Our target is HypA, a bacterial metallochaperone that helps deliver nickel to hydrogenases. The site is a set of strands and adjoining loops where nonpolar side chains lie among lysines and glutamates.

Target sequence: MHEYSIAIGIIDTLKDVLKEEFLCLNKIELTVGSLSGVYFEALHSALELILESEGLDNVTINISEEKGLFICSECQKATEIEPPLFICKECGSSRGKISGGKKIIIKAVEVNDGKI

The starting binder, an antibody Fv: VH: DVQLQESGPSLVKPSQTLSLTCSVTGDSVTSNFWSWIRKFPGNRLEYMGYVSSSGSTYYNPSLKSRISITRDTSKNQYYLDLNSVTTEDTATYYCANDVPQYWGQGTLVTVSA VL: DIVLTQSPATLSVTPGNSVSLSCRASQSVDEELHWYQQKSHESPRLLIKFADELASGIPSRFSGSGSGTDFTLSINSVETEDFGMYFCQQSDDPPHTFGGGTKLEIK

Structure prediction before any mutation:
Amino acid sequence: MHEYSIAIGIIDTLKDVLKEEFLCLNKIELTVGSLSGVYFEALHSALELILESEGLDNVTINISEEKGLFICSECQKATEIEPPLFICKECGSSRGKISGGKKIIIKAVEVNDGKI
Amino acid sequence: DVQLQESGPSLVKPSQTLSLTCSVTGDSVTSNFWSWIRKFPGNRLEYMGYVSSSGSTYYNPSLKSRISITRDTSKNQYYLDLNSVTTEDTATYYCANDVPQYWGQGTLVTVSA
Amino acid sequence: DIVLTQSPATLSVTPGNSVSLSCRASQSVDEELHWYQQKSHESPRLLIKFADELASGIPSRFSGSGSGTDFTLSINSVETEDFGMYFCQQSDDPPHTFGGGTKLEIK
């Protein structure tokens, strides 16, 4: 499953960054781009499964969406991209640039450092 | 031409909610991404969040539990609500389209007892 | 968050000379880097979008260059109306962070 592989990558990144504090992980905040091709519910479920297999079944996972913008060169408006159409929703032009919405980003993590 | 105008109180007490209105002319609130940006004393700019052309929102994680951005399509306005303010929220608040090409005039909001 | 570091913090220049302002990103933002001017008691004004595209109505003495992490705003033959604050902003990675600004002032 595509989202499962992404979730593994996220958890491996957290292990590398947090090292021994990974076992104290309490909260993950992610931003997922609307153009990333990732289904949010599938990613959430995959993360839960992997964390549970690591013995961490009480981690809060918050996922927020970043919308991809089409910055139109013809009318200069920024409108939401609705795949598979990469056009300006105001004038229909395909001339423009895409801003944001392409990535999956670990925005914040929280660890329980007061566990004693 | 697109014009944006902030309105709201210039003084808010700590723990209260800061509520601002942006009135948009020359464009529809449903035809662009509309953002709130603030400038602290000392010239530091912070992007607070947006409401998209479809009505979806994005909030800066540093503000996520306190911020709400909404819109009223019939009035062609969008709004900022920032809850539980402190003196650290004293800033000039701007509405803007995104990537900001047009900015409002800005409104200074002071949070003081 | 992507940190944008602008340098110098203050740049003193005699009108007629040319200057360059630097913005460095903590990670690649590709070409999603924008430049704004803000004069005292005014709102920010977009100068350059997407690293090198001059915004509508902006004088051609302004230009932008760079990609990835290193970006430059150039002003050829500075005029007295150009003094003020200059900010960079990235739109690649939310939140859309701003640089700390460079103050351009008369020498």
């Amino acid at each position: 499953m595509h989202e499962y592989s992404i979730a593994i990558g996220i958890i491996d990144t957290l292990k590398d960054v947090l090292k021994e504090e990974f076992l104290c992980l309490n909260k993950i905040e992610l931003t997922v781009g609307s153009l990333s091709g990732v289904y949010f519910e599938a990613l959430h479920s995959a993360l839960e499964l992997i964390l549970e297999s690591e013995g961490l079944d009480n981690v809060t996972i918050n996922i927020s969406e970043e919308k991809g913008l089409f910055i139109c060169s013809e009318c200069q408006k920024a409108t939401e991209i609705e795949p598979p159409l990469f056009i300006c929703k105001e004038c229909g032009s395909s001339r423009g640039k895409i801003s944001g919405g392409k990535k999956i980003i670990i925005k914040a993590v929280e660890v329980n450092d007061g566990k004693i | 031409d697109v014009q944006l105008q902030e309105s709201g109180p210039s003084l808010v007490k700590p723990s209260q909610t800061l509520s601002l209105t942006c009135s948009v002319t020359g464009d529809s609130v449903t035809s662009n991404f509309w953002s709130w940006i603030r400038k602290f004393p000392g010239n530091r700019l912070e992007y607070m969040g947006y409401v998209s052309s479809s009505g979806s929102t994005y909030y800066n994680p540093s503000l996520k539990s306190r911020i709400s951005i909404t819109r009223d399509t019939s009035k062609n306005q969008y709004y900022l609500d920032l809850n539980s303010v402190t003196t650290e929220d004293t800033a000039t608040y701007y509405c803007a389209n995104d990537v900001p090409q047009y900015w409002g005039q800005g409104t200074l909001v002071t949070v003081s007892a | 968050d992507i940190v944008l570091t602008q340098s110098p913090a203050t740049l003193s220049v005699t009108p007629g000379n040319s200057v360059s302002l630097s913005c460095r990103a903590s990670q690649s933002v590709d070409e999603e880097l924008h430049w704004y001017q803000q004069k005292s008691h005014e709102s920010p004004r977009l100068l350059i979008k997407f690293a090198d595209e001059l915004a509508s109505g902006i004088p051609s003495r302004f230009s932008g260059s760079g990609s990835g992490t290193d970006f430059t705003l150039s002003i050829n033959s500075v005029e007295t109306e150009d003094f003020g604050m200059y900010f960079c902003q990235q739109s690649d990675d939310p939140p859309h962070t701003f640089g700390g600004g460079t103050k351009l002032e008369i020498k």

Residues are numbered sequentially along each chain, not by an antibody scheme. Every structure and outcome here is computed, and none comes from an experiment. Each round mutates the baseline, meaning the best design so far, and is judged against it.

## Round 1

Q: If we introduce heavy-chain D98F in CDR-H3, should we expect the binder to improve?

A: No, expect no meaningful change. The starting design has no reliable pose for comparison. The new phenylalanine rests against target Leu69, Ile71 and Ala78, a sensible nonpolar home for a ring, yet that is not enough. The baseline stays.

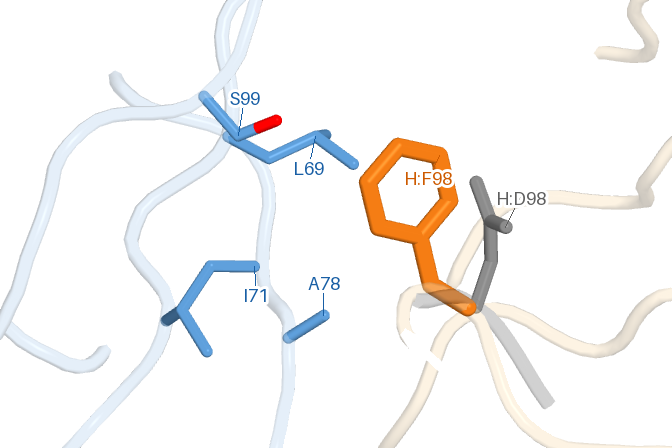
Heavy-chain D98F, with the old side chain gray, the new one orange, and target Leu69, Ile71, Ala78 and Ser99 blue. Here and below, any dashes link polar atoms that lie close in one sampled model; the text follows the consensus of the predictions, so the two can differ.

## Round 2

Q: Is heavy-chain D98F, joined by heavy-chain S54T and light-chain P94Y, likely to make the binder stickier?

A: Yes, likely stickier. Heavy-chain Phe98 covers the same nonpolar patch, light-chain Tyr94 in CDR-L3 leans on target Glu66, and heavy-chain Thr54 in CDR-H2 grazes target Glu80. Since D98F alone makes little difference, one or both companions presumably matter, perhaps in concert with it. All three enter the baseline.

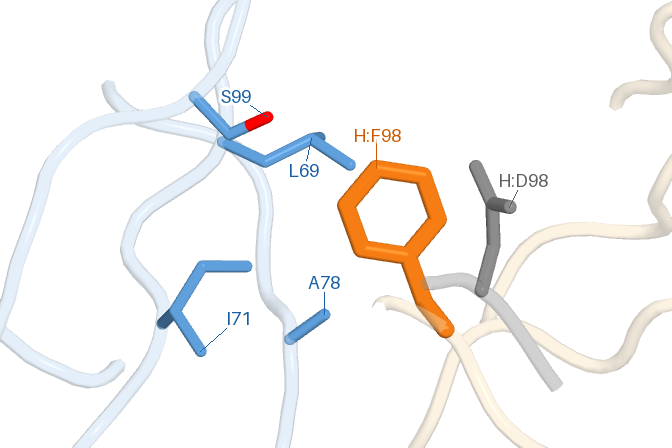
Heavy-chain D98F beside target Leu69, Ile71, Ala78 and Ser99.

## Round 3

Q: Is it true that heavy-chain D27Q with light-chain F50I and D92W would leave binding unaffected?

A: No, predicted binding drops sharply. In the baseline, heavy-chain Asp27 in CDR-H1 and light-chain Asp92 in CDR-L3 form salt bridges with target Lys77 and Lys103, respectively. Light-chain Phe50 in CDR-L2 lies against target Ile71 and Lys97. The variant has no dependable pose. Removing acids that face lysines may contribute, but we cannot single out a mutation.

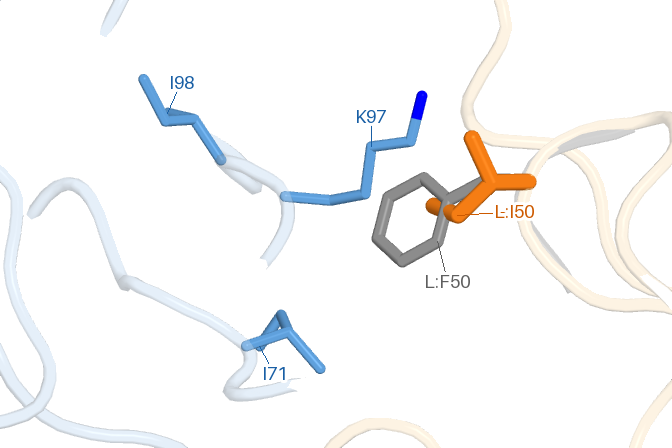
Light-chain F50I laid onto the earlier pose, near target Ile71, Lys97 and Ile98.

## Round 4

Q: Should we expect an improvement from heavy-chain Q101S with light-chain D92L?

A: No, expect a decline. Heavy-chain Gln101 in CDR-H3 only brushes target Gln76, whereas light-chain Asp92 offers target Lys103 a charge that leucine lacks. That makes the lost acid a tempting explanation, but the mutations come together and the variant cannot be placed with confidence. We keep neither.

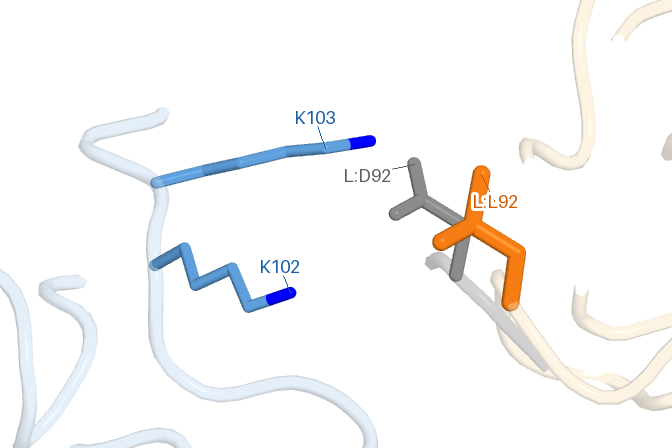
Light-chain D92L with target Lys102 and Lys103.

## Round 5

Q: Are light-chain F50V and S91G likely to make the binder stickier?

A: No, likely far less sticky, and no convincing pose emerges. Valine has less reach than the ring that meets target Ile71 and Lys97. Light-chain Ser91 has a backbone hydrogen bond to target Ser99, and although glycine keeps those backbone atoms, it may loosen CDR-L3. Either change could be responsible.

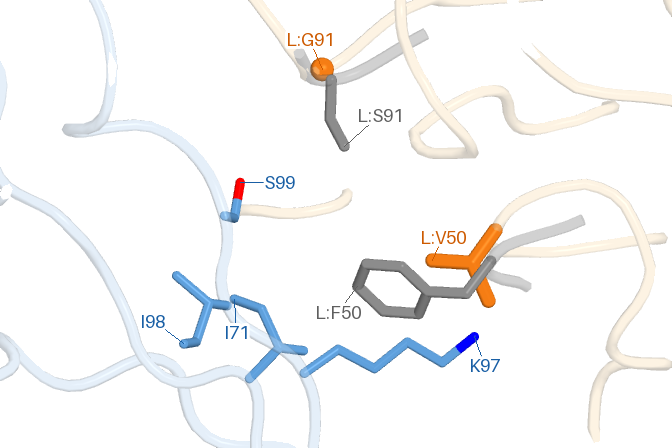
Light-chain F50V and S91G with target Ile71, Lys97, Ile98 and Ser99.

## Round 6

Q: Would light-chain E53K, in CDR-L2, leave binding unaffected?

A: No, computed binding falls steeply. Light-chain Glu53 forms a salt bridge with target Lys97, and with its charge reversed the binder has no trustworthy pose. This mutation stands alone, so the effect belongs to it. Beyond removing an attraction, it probably introduces repulsion by setting one lysine opposite another.

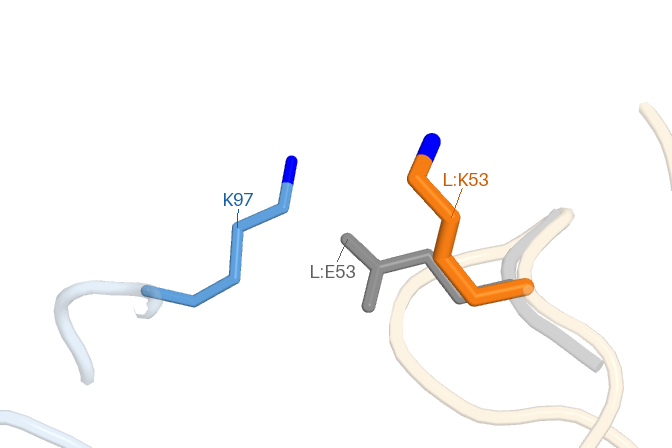
Light-chain E53K laid onto the earlier pose, beside target Lys97.

## Round 7

Q: If we introduce heavy-chain S31N and T54I with light-chain F50Y, should the binder improve?

A: No, expect a large decline. Heavy-chain Ser31 in CDR-H1 nestles against target Lys77 and Glu90, hydrogen-bonding to the latter. Heavy-chain Thr54 skims target Glu80, and light-chain Phe50 meets target Ile71 and Lys97. Each replacement is larger, so crowding is plausible, but without a reliable new pose the cause stays open.

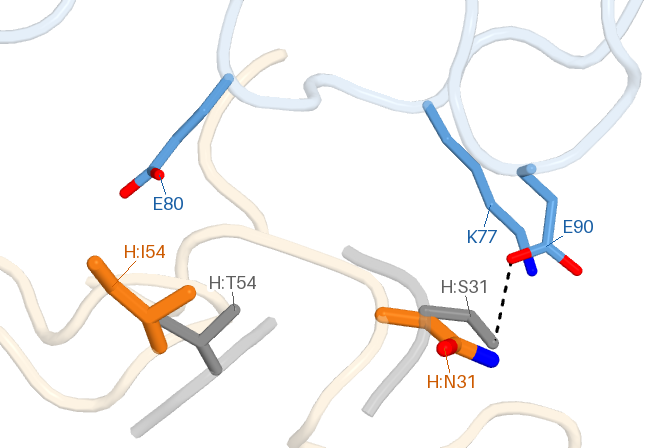
Heavy-chain S31N and T54I with target Lys77, Glu80 and Glu90.

## Round 8

Q: Are heavy-chain F33V and S53D likely to make the binder stickier?

A: Yes, likely much stickier. In CDR-H1, heavy-chain Phe33 touches target Leu69, Ala78 and Glu80. Valine keeps the Leu69 and Ala78 contacts and adds a backbone-to-backbone hydrogen bond with Ala78, perhaps because a smaller side chain lets the loop approach the strand.

In CDR-H2, heavy-chain Ser53 has no lasting partner. Aspartate there rests on target Thr79, hydrogen-bonds to the backbone of target Glu80 and forms a salt bridge with target Lys89, which may offset the nearby negative charge of Glu80.

Elsewhere, heavy-chain Tyr50 gains contact with target Leu69, and heavy-chain Ser52 hydrogen-bonds to target Glu80. Heavy-chain Ser31 leaves target Lys77, while light-chain Asp93 escapes the like charge of target Glu66. Both mutations enter the baseline, their contributions unseparated.

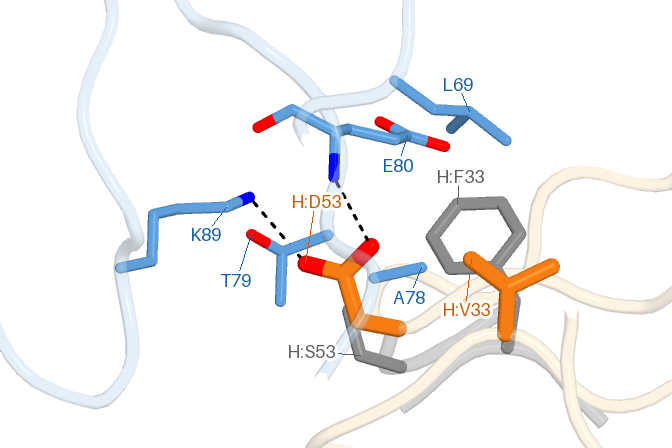
Heavy-chain F33V and S53D with target Leu69, Ala78, Thr79, Glu80 and Lys89.

## Round 9

Q: Is it true that heavy-chain Y50P with light-chain D92L would leave binding unaffected?

A: No, modelled binding drops greatly, and the pose changes. Proline loses the tyrosine's contact with target Leu69 and may distort the CDR-H2 backbone. Light-chain Asp92, now only grazing target Lys103, gives way to a leucine with a backbone hydrogen bond to target Lys97. We keep neither mutation.

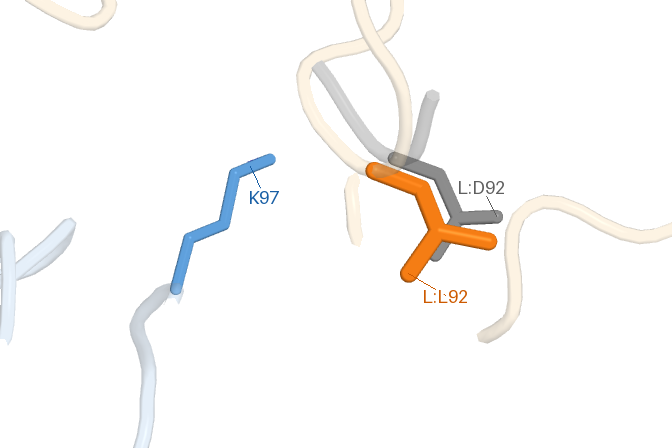
Light-chain D92L near target Lys97, with the old binder laid onto the new pose.

## Round 10

Q: Should we expect light-chain F50L and Y94L to improve the binder?

A: No, expect about the same result. Light-chain Phe50 touches target Ile71 and Lys97, and light-chain Tyr94 touches target Glu66, while neither leucine holds a contact. Salt bridges from light-chain Glu32 to target Lys102 and from light-chain Glu53 to target Lys97 also disappear. These contacts seem dispensable in this baseline, which we retain.

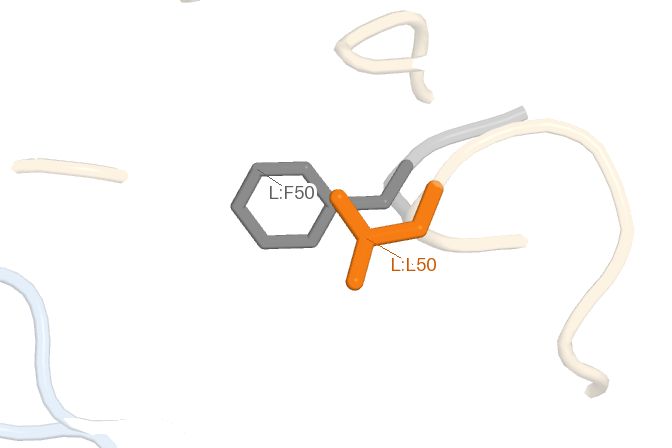
Light-chain F50L, with the old binder laid onto the new pose.

## Round 11

Q: Are light-chain D93E and Y94M, both in CDR-L3, likely to make the binder stickier?

A: No, likely unchanged. Glutamate preserves the aspartate's charge and its salt bridge with target Lys103, while methionine gives up target Glu66. Target Ile71 trades light-chain Phe50 for heavy-chain Val99, and the bridges from light-chain Glu32 and Glu53 again vanish at little apparent cost. The baseline stands.

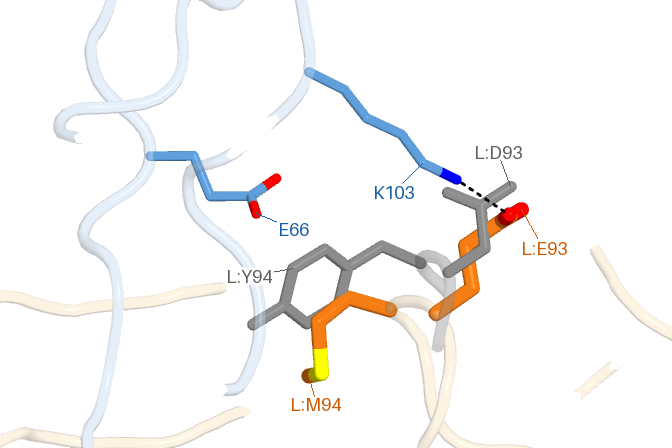
Light-chain D93E and Y94M with target Glu66 and Lys103.

## Round 12

Q: Would heavy-chain S52D, in CDR-H2, leave binding unaffected?

A: No, binding is predicted to fall a long way. The serine sits against target Glu80 and hydrogen-bonds to it. Aspartate, in a different pose, only skims target Leu69, Ile71, Ala78 and Ser99. The likely trouble is replacing a small hydrogen-bond donor with an acid, next to both target Glu80 and heavy-chain Asp53.

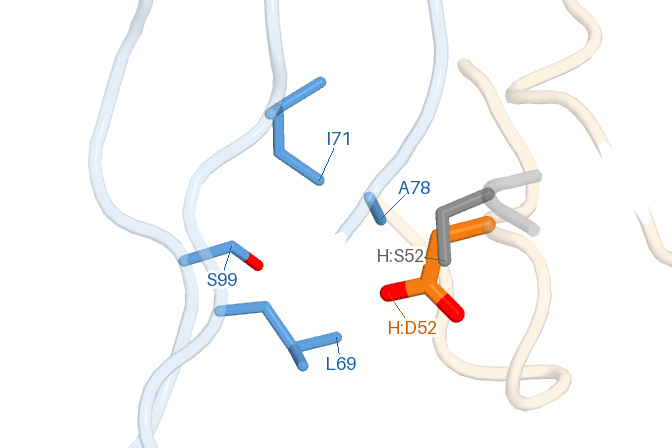
Heavy-chain S52D near target Leu69, Ile71, Ala78 and Ser99, with the old binder laid onto the new pose.

## Round 13

Q: If we introduce heavy-chain N32S and S52F, should we expect an improvement?

A: No, expect a steep decline, with no credible pose. Heavy-chain Asn32 in CDR-H1 lies along target Lys77 and hydrogen-bonds to the backbone of target Ala78, which serine may be too short to reach. S52F, like S52D, removes the small hydroxyl side chain that suits target Glu80, though here either mutation could do the damage.

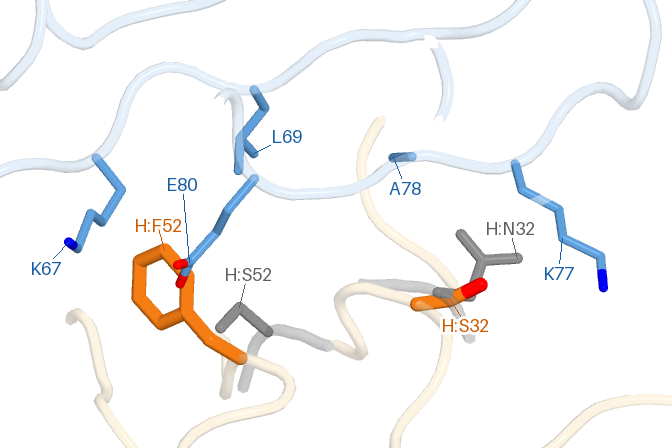
Heavy-chain N32S and S52F laid onto the earlier pose, with target Lys67, Leu69, Lys77, Ala78 and Glu80.

## Round 14

Q: Is light-chain E32M, in CDR-L1, likely to make the binder stickier?

A: No, likely much the same. The glutamate hydrogen-bonds to target Ser99 and pairs with target Lys102. Methionine instead lies against target Lys97 and Ser99, and light-chain Glu53 loses its bridge to that lysine. The new packing may compensate, or these polar contacts may be worth little. We keep the glutamate.

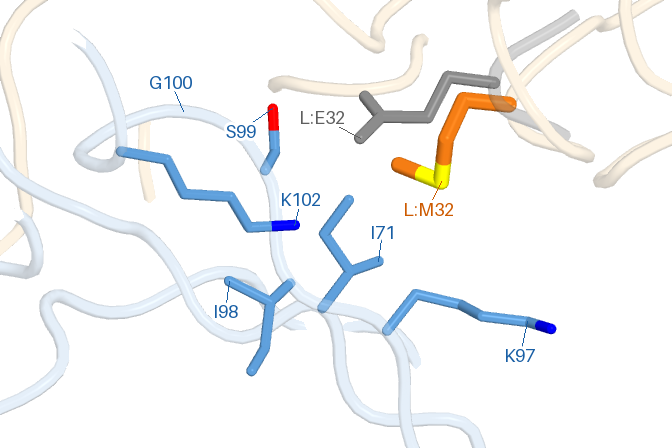
Light-chain E32M among target Ile71, Lys97, Ser99 and Lys102.

## Round 15

Q: Is it true that heavy-chain D27G and S56L would leave binding unaffected?

A: No, predicted binding drops. Glycine forfeits the aspartate's salt bridge with target Lys77. Heavy-chain Ser56 in CDR-H2 hydrogen-bonds to target Glu80, whereas leucine meets target Leu69 and Ser99 in an altered pose. The new packing apparently fails to repay what the pair gives up.

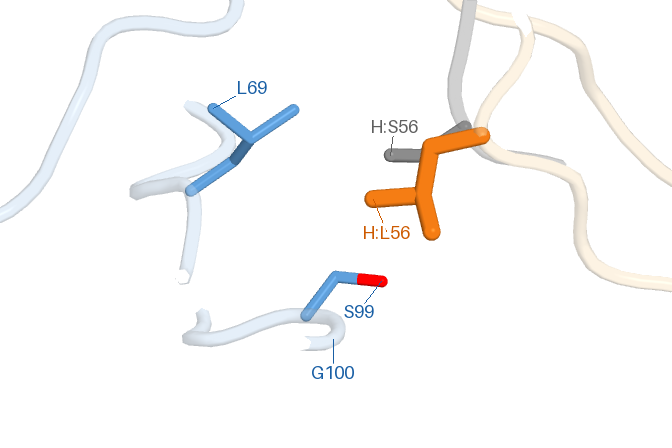
Heavy-chain S56L near target Leu69, Ser99 and Gly100, with the old binder laid onto the new pose.

## Round 16

Q: If we introduce heavy-chain P100L in CDR-H3, should we expect the binder to improve?

A: Yes, improvement is expected. Neither proline nor leucine holds a target contact, so direct interactions do not explain it. Removing proline's constraint may let neighbouring loops resettle: light-chain Tyr94 now hydrogen-bonds to target Ser99 and rests on target Gly100. Meanwhile, light-chain Phe50 leaves target Ile71, and light-chain Glu32 and Glu53 lose their salt bridges. P100L joins the baseline.

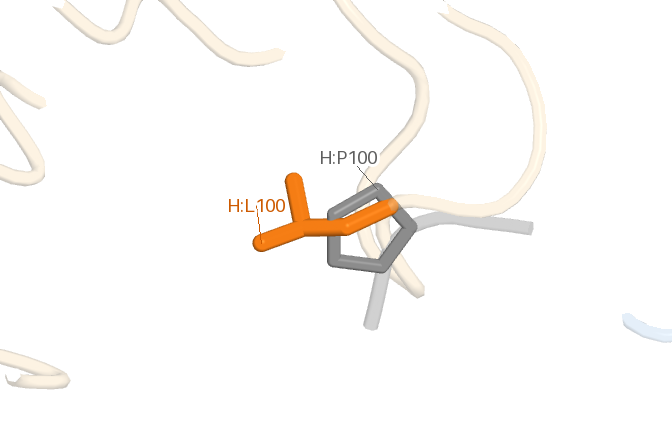
Heavy-chain P100L, with no target residue near enough to draw.

## Round 17

Q: Is light-chain E31D, in CDR-L1, likely to make the binder stickier?

A: No, likely unchanged. The glutamate has no persistent partner, while the shorter aspartate forms a salt bridge with target Lys97. Such a bridge may scarcely repay the cost of drawing charges away from water. We do not carry it forward.

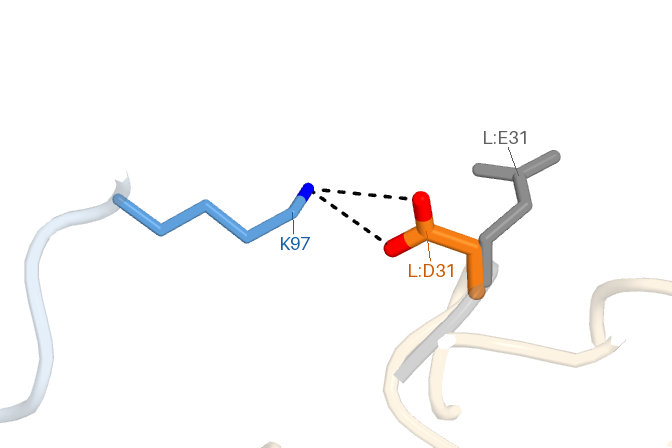
Light-chain E31D beside target Lys97.

## What this target wants

The best design is the baseline from round 16, carrying heavy-chain F33V, S53D, S54T, D98F and P100L with light-chain P94Y. It is predicted to bind far better than the start, with moderate confidence in its interface.

Its sequence: VH: DVQLQESGPSLVKPSQTLSLTCSVTGDSVTSNVWSWIRKFPGNRLEYMGYVSDTGSTYYNPSLKSRISITRDTSKNQYYLDLNSVTTEDTATYYCANFVLQYWGQGTLVTVSA VL: DIVLTQSPATLSVTPGNSVSLSCRASQSVDEELHWYQQKSHESPRLLIKFADELASGIPSRFSGSGSGTDFTLSINSVETEDFGMYFCQQSDDYPHTFGGGTKLEIK

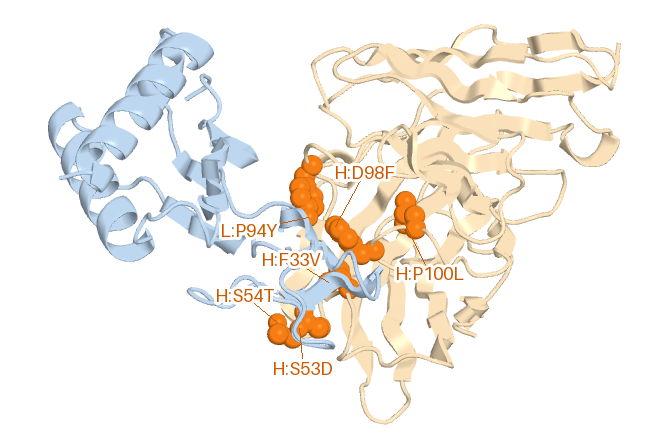
The final complex, with the target pale blue, the binder pale orange and side chains that differ from the start as orange spheres.

The predictions favor an interface carried mainly by the heavy chain. Its Val33, Tyr50 and Phe98 cover the nonpolar patch of target Leu69, Ile71 and Ala78, with a compact side chain at 33 and rings at the other two. Heavy-chain Asn32 and Val33 also hydrogen-bond to the backbone of target Ala78.

Around that core, they favor small hydroxyl side chains facing acids: heavy-chain Ser52, Thr54 and Ser56 at target Glu80, and heavy-chain Ser31 at target Glu90. Acids face the lysines, with heavy-chain Asp27 at target Lys77, heavy-chain Asp53 at target Lys89, and either acid at light-chain 93 beside target Lys103. Leucine is preferred to proline at heavy-chain 100, apparently indirectly.

The clearest things to avoid are an acid at heavy-chain 52 and a lysine at light-chain 53, each strongly disfavored alone. Most other preferences rest on grouped mutations or modelled contacts and are less certain. Once heavy-chain Val33 and Asp53 are present, the rings at light-chain 50 and 94 appear replaceable, and salt bridges to target Lys97 and Lys102 seem to add little predicted binding.